# A nanobody at the strands and loops of a DUF306 protein

The starting design is a nanobody that sits across the strands and loops of a DUF306 domain-containing protein from Actinomycetes, using all three CDRs and part of its framework.

Target sequence: MSACAAPQAGAAGTWGTDAQGKPQLVLADDGGLTGTDGCNRLVGSWELKDGTVQFGQVASTMMFCDGVDTWLSGLSTGRVDGSTLHILDVDGHEIGTLARS

Starting nanobody: QVQLVETGGGLVQPGGSLRLSCTASGFTFSILMDNWVRQAPGKGLEWLSSIIGRNDRILYADSVKGRFTISRDNAKNTLYLQMNSLQPDDTAVYFCAKVVDSGGRGGMDYWGQGTQVTVSS

The predicted pose of the binder on its target:
């Protein structure tokens, strides 16, 4: 079965919104990762393996922001489902989603 | 042995400018991200700007876009923050912070001691 390739060749791109206090990830074509959990700045790497996004060592600043839900800081893996990136923690539990932007 | 030292703070009138410097020594790690952060009296830390180590991408918080400019001189191991159009709200201790690749050893960022910026008439 030959499927017409959608513009979904991988997980590269921007996920989430560029808004204060909101999580965002930018997955660069070269395997680099930047972003924010809404408070801290994130930097690291990613690769796509069998439909699963494997986040490499993700480092961050270590600030405290009162009132900000920093759930994205718990990221470990991701799963692309159309225009949605599902973020999972180290235990494999889904901790949130980000929309492709 | 790792040390970050901020300089260039001081007292300035509203509308004025200052250039902060952050000089690094003793680093044996790759720098993943260079950052400026501030803390106003009685408030939490506020991220201002970053340079990403691998590709030199520059990011700014909305509160400082257009007024502050981050730059780096690798030959001098120095990170800069040019601050223009300063207002009393910019009064804070300004810190540089580096996020490093420590090879998974923990301790992912290093901070300087800070430099005081006071904007007052």
């Amino acid at each position: 079965m030959s499927a017409c390739a959608a513009p979904q060749a991988g997980a590269a791109g921007t996920w989430g919104t560029d808004a204060q206090g909101k999580p965002q990830l930018v997955l660069a074509d070269d395997g680099g990762l930047t972003g924010t959990d809404g408070c801290n700045r994130l930097v690291g790497s990613w690769e796509l393996k069998d439909g699963t996004v494997q986040f490499g060592q993700v480092a961050s600043t270590m600030m405290f922001c009162d009132g900000v839900d920093t759930w994205l800081s718990g990221l470990s893996t991701g799963r692309v489902d159309g225009s949605t990136l599902h973020i999972l923690d180290v235990d494999g539990h889904e901790i949130g989603t980000l929309a492709r932007s | 042995q790792v040390q970050l030292v901020e300089t260039g703070g001081g007292l300035v009138q509203p509308g004025g400018s200052l250039r902060l410097s952050c000089t690094a020594s003793g680093f044996t790690f790759s720098i993943l991200m260079d950052n400026w952060v501030r803390q106003a009296p009685g408030k939490g830390l506020e991220w201002l700007s970053s340079i990403i180590g691998r590709n030199d991408r520059i990011l700014y918080a909305d509160s400082v876009k257009g007024r502050f400019t981050i730059s780096r001189d690798n030959a001098k191991n120095t990170l800069y923050l040019q601050m223009n159009s300063l207002q009393p709200d910019d009064t804070a201790v300004y810190f540089c912070a580096k996020v490093v690749d420590s090879g998974g050893r923990g301790g992912m960022d290093y901070w300087g001691q800070g430099t005081q910026v006071t904007v007052s008439s």

In the binder's CDR1, Leu32 and Met33 rest against target Val43. Met33 and framework Trp47 meet target Arg41, while Ile52 of CDR2 lies on target Thr34. In CDR3, Val99 covers target Ala59, Ser60 and Thr61, and Asp109 hydrogen-bonds to the backbone of target Met62. Framework Val37, Leu45 and Trp111 gather around target Met63.

Every structure here is a computed model, and every binding outcome is a prediction rather than a measurement. Numbering is sequential along each chain, not an antibody scheme, and residues are the binder's unless marked as the target's. Each trial modifies the best design so far, called the incumbent.

## The CDRs around target Arg41 and Met62

Trial 1 puts glutamine in place of both Asn35, which grazes target Arg41 and Thr61, and Met108, which grazes target Met62. What the pair does, basically, is reduce predicted binding. The variant has no reliable pose, so contacts cannot explain the loss.

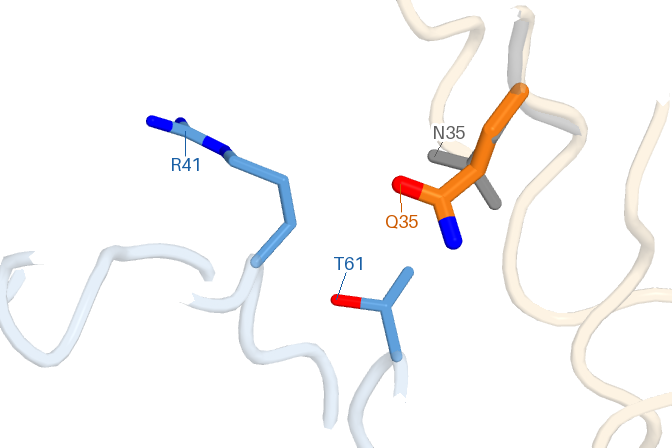
Glutamine in place of Asn35, overlaid on the earlier pose near target Arg41 and Thr61, with the old side chain gray, the new one orange and target residues blue. Throughout, dashed lines are the polar contacts of just the one model drawn; only those that persist from model to model count as bonds in the text.

Trial 2 tries tyrosine in place of Met33, which lies against target Arg41 and Val43, and serine in place of Ile52, the partner of target Thr34. Computationally, this binder compares unfavorably with the incumbent. Its placement is uncertain, though a rigid ring may fit poorly where methionine can flex, and serine offers less nonpolar surface than isoleucine.

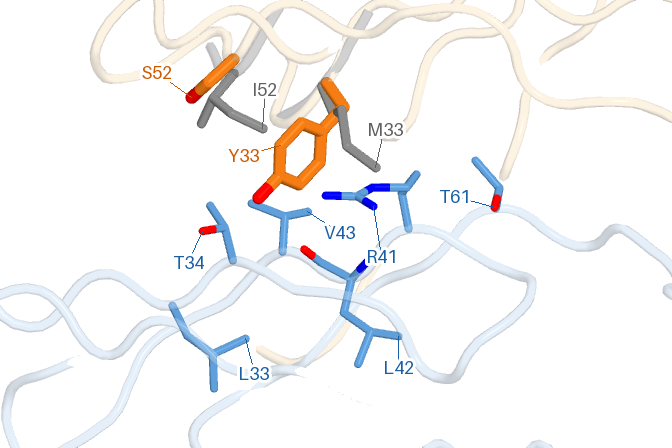
Tyrosine in place of Met33 and serine in place of Ile52, overlaid near target Thr34, Arg41 and Val43.

Trial 3 puts glutamate in place of Asp101, tyrosine in place of Arg105 and lysine in place of Met108. Of the old residues, only Met108 reaches the target, lightly, at Met62. The variant shows poorer predicted binding. No dependable pose emerges to say which substitution is responsible.

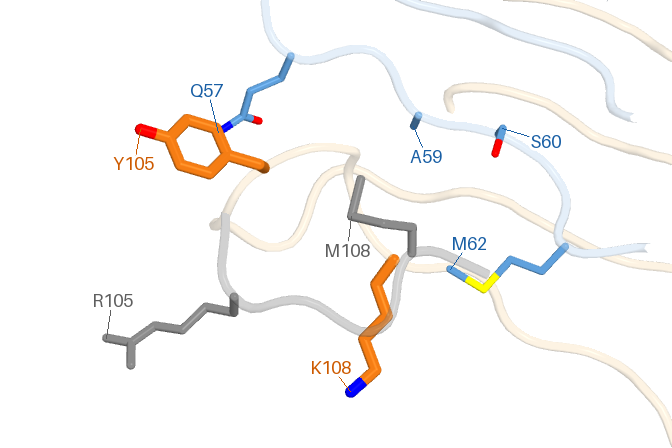
Tyrosine in place of Arg105 and lysine in place of Met108, overlaid near target Gln57, Ala59, Ser60 and Met62.

Trial 4 brings leucine in place of Arg54, tyrosine in place of Arg57 and leucine in place of Asp109. Arg54 brushes target Gly32 and Gly44, Arg57 brushes target Val26 and Thr34, and Asp109 bonds to target Met62. With these substitutions, the predicted hold on the target weakens. The new contacts are unclear, but leucine's side chain cannot make aspartate's hydrogen bond, which may contribute.

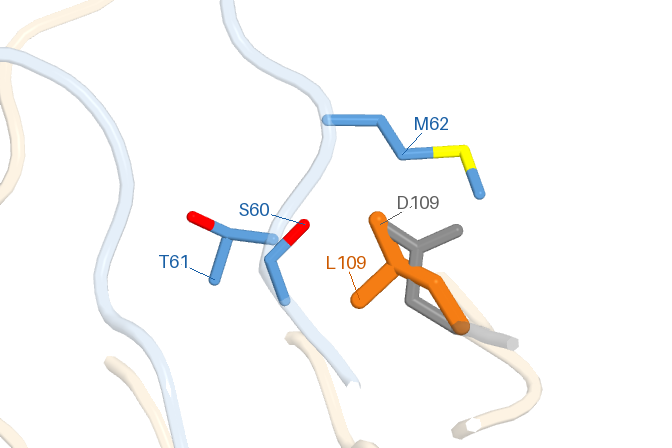
Leucine in place of Asp109, overlaid near target Ser60, Thr61 and Met62.

## CDR2, CDR3 and the target's Gln57 loop

Trial 5 puts glutamine in place of Leu59, which just reaches target Arg41, and tryptophan in place of Gly107, which has no lasting contact. The pair is expected to improve binding greatly, and this variant becomes the incumbent.

Gln59 hydrogen-bonds to target Thr34 and Arg41. Trp107 spreads over target Gln57, Ala59, Ser60 and Met62 and bonds to the backbone of target Val58. Elsewhere, Arg54 gains a hydrogen bond to the backbone of target Asp30. An amide probably suits its polar neighbors better than leucine does, while the broad indole covers loop surface that glycine leaves open. This trial cannot divide the credit.

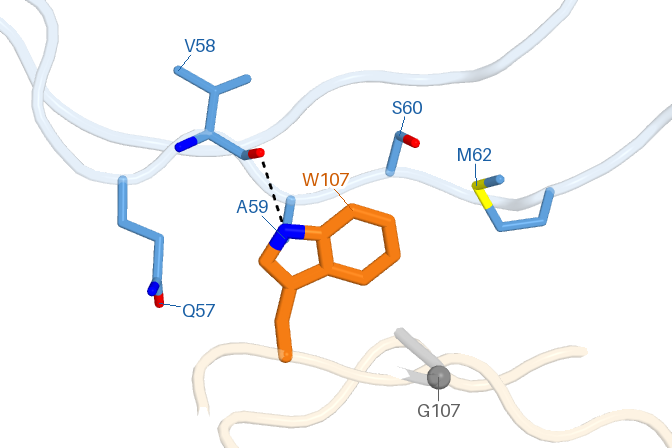
Tryptophan in place of Gly107, with target Gln57, Val58, Ala59, Ser60 and Met62.

Trial 6 uses asparagine in place of Ser30 and threonine in place of both Arg57 and Ile58. Only Arg57 has any contact, a faint one with target Val26. In the computation, this binder compares favorably with the incumbent, and all three substitutions carry forward. None of the new residues steadily touches the target, so the contacts leave the gain unexplained.

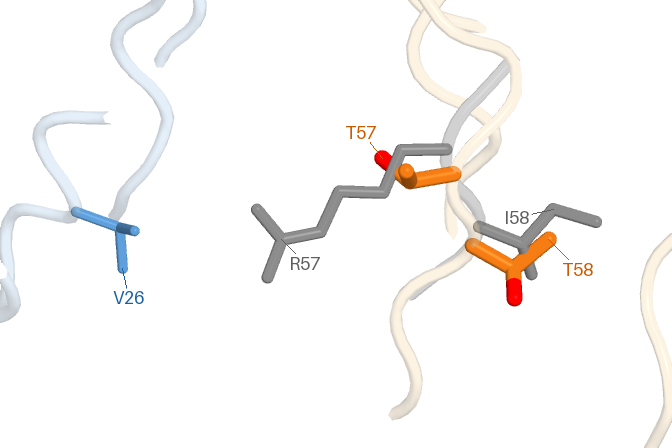
Threonine in place of Arg57 and Ile58, with target Val26.

Trial 7 puts tyrosine in place of Asn35, serine in place of Gln59 and isoleucine in place of Asp109. Asn35 skims target Arg41 and Thr61, Gln59 bonds to target Thr34 and Arg41, and Asp109 bonds to target Met62. The variant shows far poorer predicted binding and cannot be placed with confidence. Serine may be too short to replace glutamine's bonds, isoleucine cannot replace aspartate's, and tyrosine may crowd its neighbors.

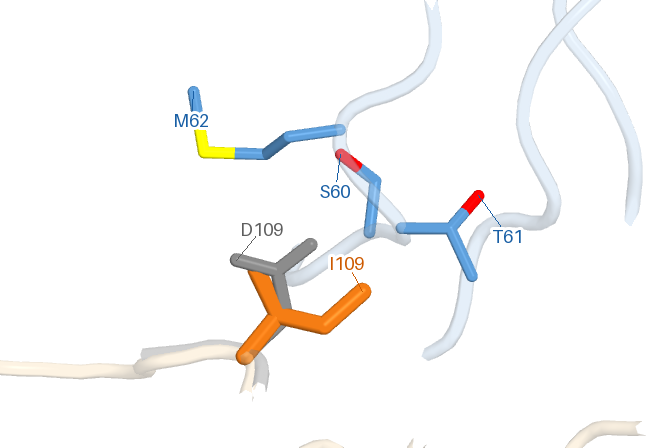
Isoleucine in place of Asp109, overlaid near target Ser60, Thr61 and Met62.

Trial 8 tries lysine in place of Thr57, leucine in place of Gln59 and glycine in place of Trp107. Thr57 has no steady partner, Gln59 bonds to target Thr34 and Arg41, and Trp107 covers the target's Gln57 loop. When these are applied, modeled binding weakens sharply. Lys57 finds no partner, Leu59 rests on target Thr34 without hydrogen bonds, and Gly107 hardly reaches the loop. Asp109 gains contact with target Thr61 while Arg54 leaves target Gly32, but undoing trial 5 is the likeliest cause.

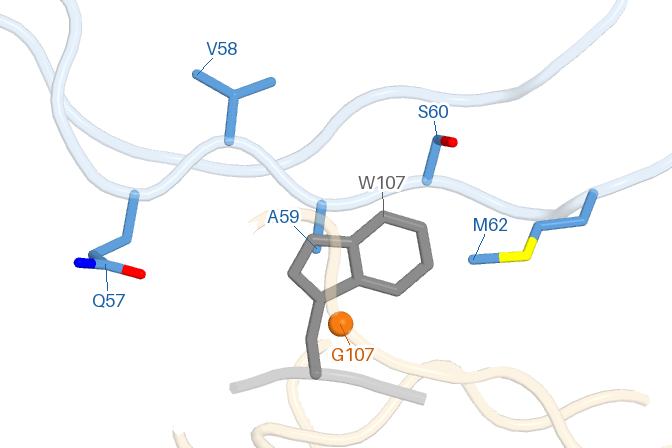
Glycine in place of Trp107, with target Gln57 through Ser60 and Met62.

Trial 9 combines isoleucine in place of Gly53, which has no steady contact, with leucine in place of the hydrogen-bonding Gln59 and glycine in place of the loop-covering Trp107. The set is expected to weaken binding. Ile53 does not engage, Leu59 only grazes target Arg41, and Gly107 skims the loop. Leu32 settles on target Val43 and Asp109 on target Thr61, apparently too little to compensate.

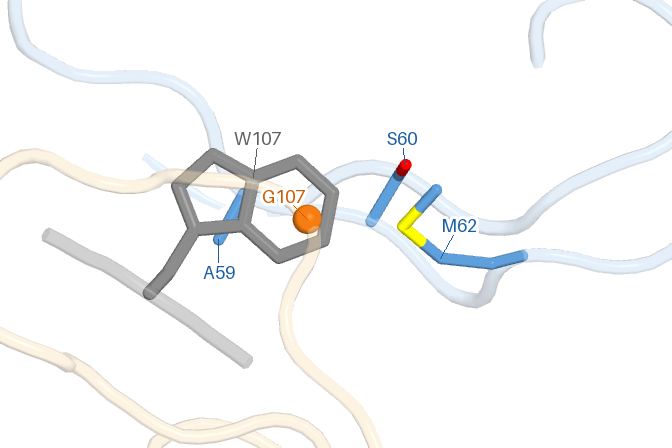
Glycine in place of Trp107, with target Ala59, Ser60 and Met62.

Trial 10 makes one substitution, glutamate in place of Asp101, a residue with no stable target contact. Its basic effect is to boost predicted binding, and Glu101 joins the incumbent. It has no steady partner either, but Asp109 now also lies against target Thr61, so the longer side chain may act indirectly by adjusting CDR3. The same substitution was part of trial 3, which suggests that its companions caused that loss, although the background differed.

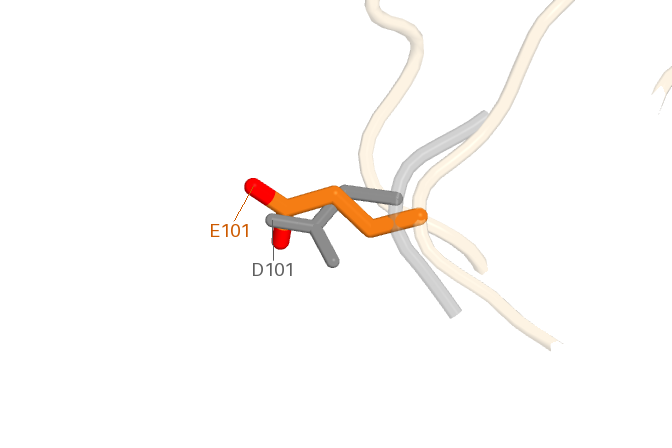
Glutamate in place of Asp101, with no target residue close enough to draw.

## Around target Asp30, Thr34 and Val43

Trial 11 puts histidine in place of Arg54, asparagine in place of Trp107 and isoleucine in place of Asp109. In the incumbent, Arg54 forms a salt bridge with target Asp30, Trp107 lies along the target's Gln57 loop, and Asp109 engages target Thr61 and Met62. Computationally, this binder compares very unfavorably with the incumbent. It has no trustworthy pose, plausibly because a charge pair, a broad ring and a hydrogen bond all go at once.

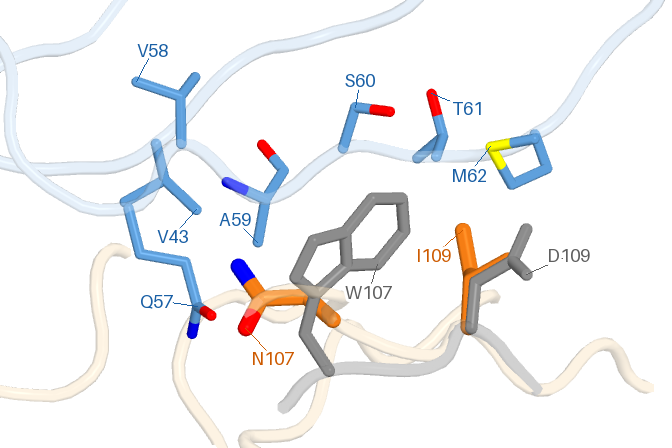
Asparagine in place of Trp107 and isoleucine in place of Asp109, overlaid near target Val43 and Gln57 through Met62.

Trial 12 tries valine in place of Leu32, which brushes target Val43 and Ala59, and serine in place of Asn35, which brushes target Arg41 and Thr61. The variant shows much poorer predicted binding. Val32 and Ile52 both lean on target Val43, and Ser35 still grazes target Thr61. However, Val99 loses target Ala59 and Ser60, and Asp109 loses target Thr61. One or both of the original CDR1 residues may help seat CDR3.

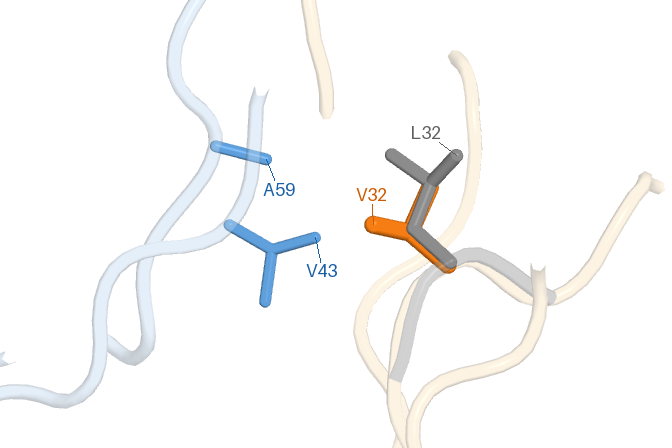
Valine in place of Leu32, with target Val43 and Ala59.

Trial 13 puts arginine in place of Gln59, the hydrogen-bond partner of target Thr34 and Arg41. With this substitution, binding is predicted to weaken greatly. Both bonds disappear, and Arg59 brings its positive charge close to target Arg41. Repulsion probably adds to the cost of losing the neutral amide.

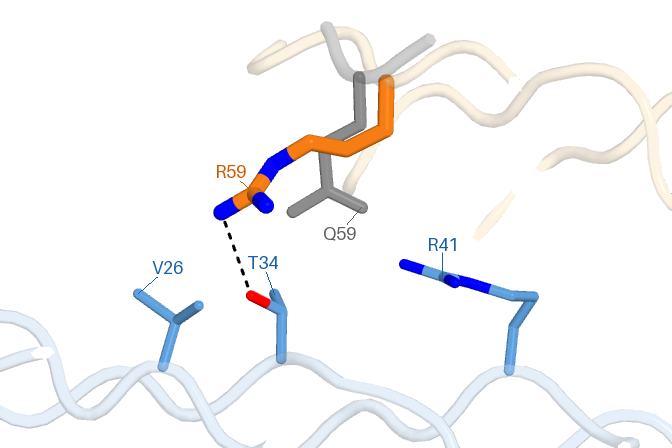
Arginine in place of Gln59, with target Val26, Thr34 and Arg41.

## CDR3 along target Ala59 to Met62

Trial 14 puts glycine in place of Trp107, whose ring covers target Gln57, Ala59, Ser60 and Met62. This is expected to weaken binding. Glycine keeps only glancing contact with target Ala59 and Met62. With nothing else changed, the trial shows that tryptophan contributes in its own right, most likely through the surface it buries.

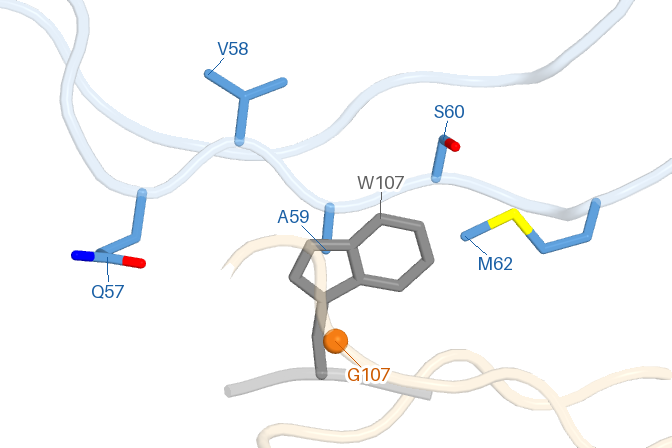
Glycine in place of Trp107, beside target Gln57, Val58, Ala59, Ser60 and Met62.

Trial 15 brings phenylalanine in place of Asn35, serine in place of Trp107 and glycine in place of Asp109. Asn35 lightly touches target Arg41 and Thr61, while the other two hold the target loop from Gln57 to Met62. What the combination does is reduce predicted binding steeply. The nanobody adopts a different pose, with Phe35 on target Val43 and Gly44, Ser107 hydrogen-bonded to target Gln57, and Gly109 grazing target Ala59 and Ser60. Removing two CDR3 anchors while adding bulk in CDR1 may drive the shift.

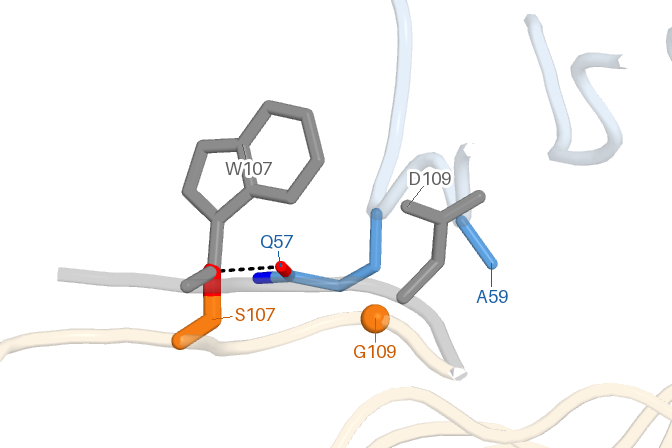
Serine in place of Trp107 and glycine in place of Asp109, with target Gln57 and Ala59.

Trial 16 uses tyrosine in place of Arg54, leucine in place of Gln59 and glycine in place of Trp107. Their respective target partners are Asp30, the Thr34 and Arg41 pair, and the Gln57 loop. In the computation, this binder falls far short of the incumbent. Tyr54 makes no lasting contact, and the other two make only faint ones. Losing the salt bridge probably compounds the loss of the amide and the ring.

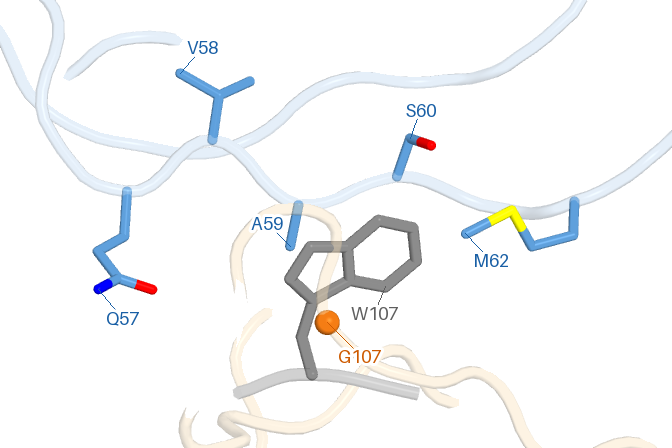
Glycine in place of Trp107, alongside target Gln57 through Ser60 and Met62.

Trial 17 puts serine in place of Gly106, which skims target Gln57, and methionine in place of Asp109, which touches target Thr61 and bonds to the backbone of target Met62. The variant shows far poorer predicted binding. Ser106 keeps the same light touch. Met109 lies against both of aspartate's partners but lacks the hydrogen bond, and Val99 loses target Ala59 and Ser60. The missing bond is a likely cause, though replacing a flexible glycine could also reshape CDR3.

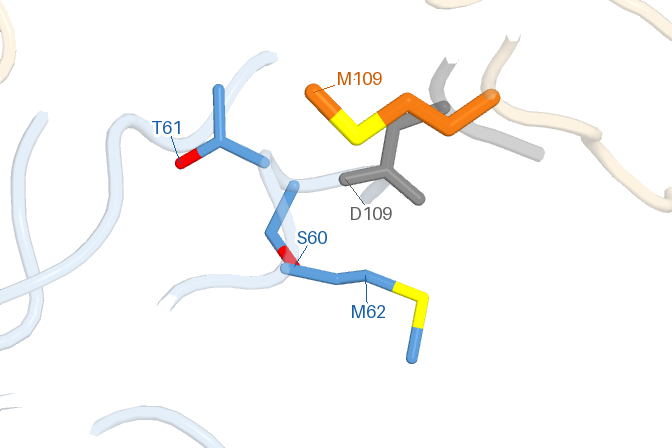
Methionine in place of Asp109, with target Ser60, Thr61 and Met62.

## The whole interface

The best design is the one from trial 10, with a confidently modeled interface and far better predicted binding than the start. It carries asparagine in place of Ser30, threonine in place of Arg57 and Ile58, glutamine in place of Leu59, glutamate in place of Asp101 and tryptophan in place of Gly107.

Final nanobody: QVQLVETGGGLVQPGGSLRLSCTASGFTFNILMDNWVRQAPGKGLEWLSSIIGRNDTTQYADSVKGRFTISRDNAKNTLYLQMNSLQPDDTAVYFCAKVVESGGRGWMDYWGQGTQVTVSS

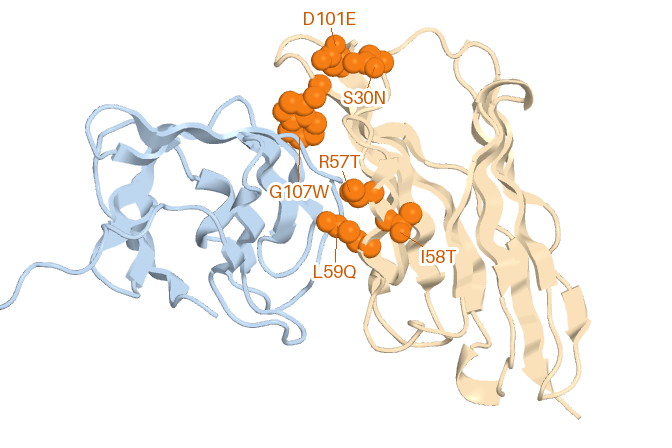
The final complex, with the target pale blue, the binder pale orange and side chains that differ from the start as orange spheres.

Along the target loop from Gln57 to Met63, the predictions favor broad coverage with a polar anchor. That means a large aromatic at binder position 107, Val99 against target Ala59 to Thr61, and aspartate at 109 bonding to the backbone of target Met62. Every variant lacking Asp109 fares worse, though each also carries other substitutions. The nonpolar Val37, Leu45 and Trp111 surround target Met63 and remain untested.

On the target's strands, the predictions favor a neutral hydrogen-bonding side chain at binder position 59, with Met33, Trp47 and Ile52 supplying nonpolar contact around target Thr34, Arg41 and Val43. Nearby, a positive residue at binder position 54 pairs with target Asp30. Glu101 and the trio of Asn30, Thr57 and Thr58 are favored without steady contacts of their own. One possible strain remains unexplored, where binder Asp62 sits close to the like-charged target Asp18.

The predictions argue against placing a positive charge at position 59 beside target Arg41, shrinking Trp107, or trading Asp109's hydrogen bond for nonpolar contact. They also suggest caution at Asn35, which touches the target only lightly, yet loses ground in every combination that replaces it.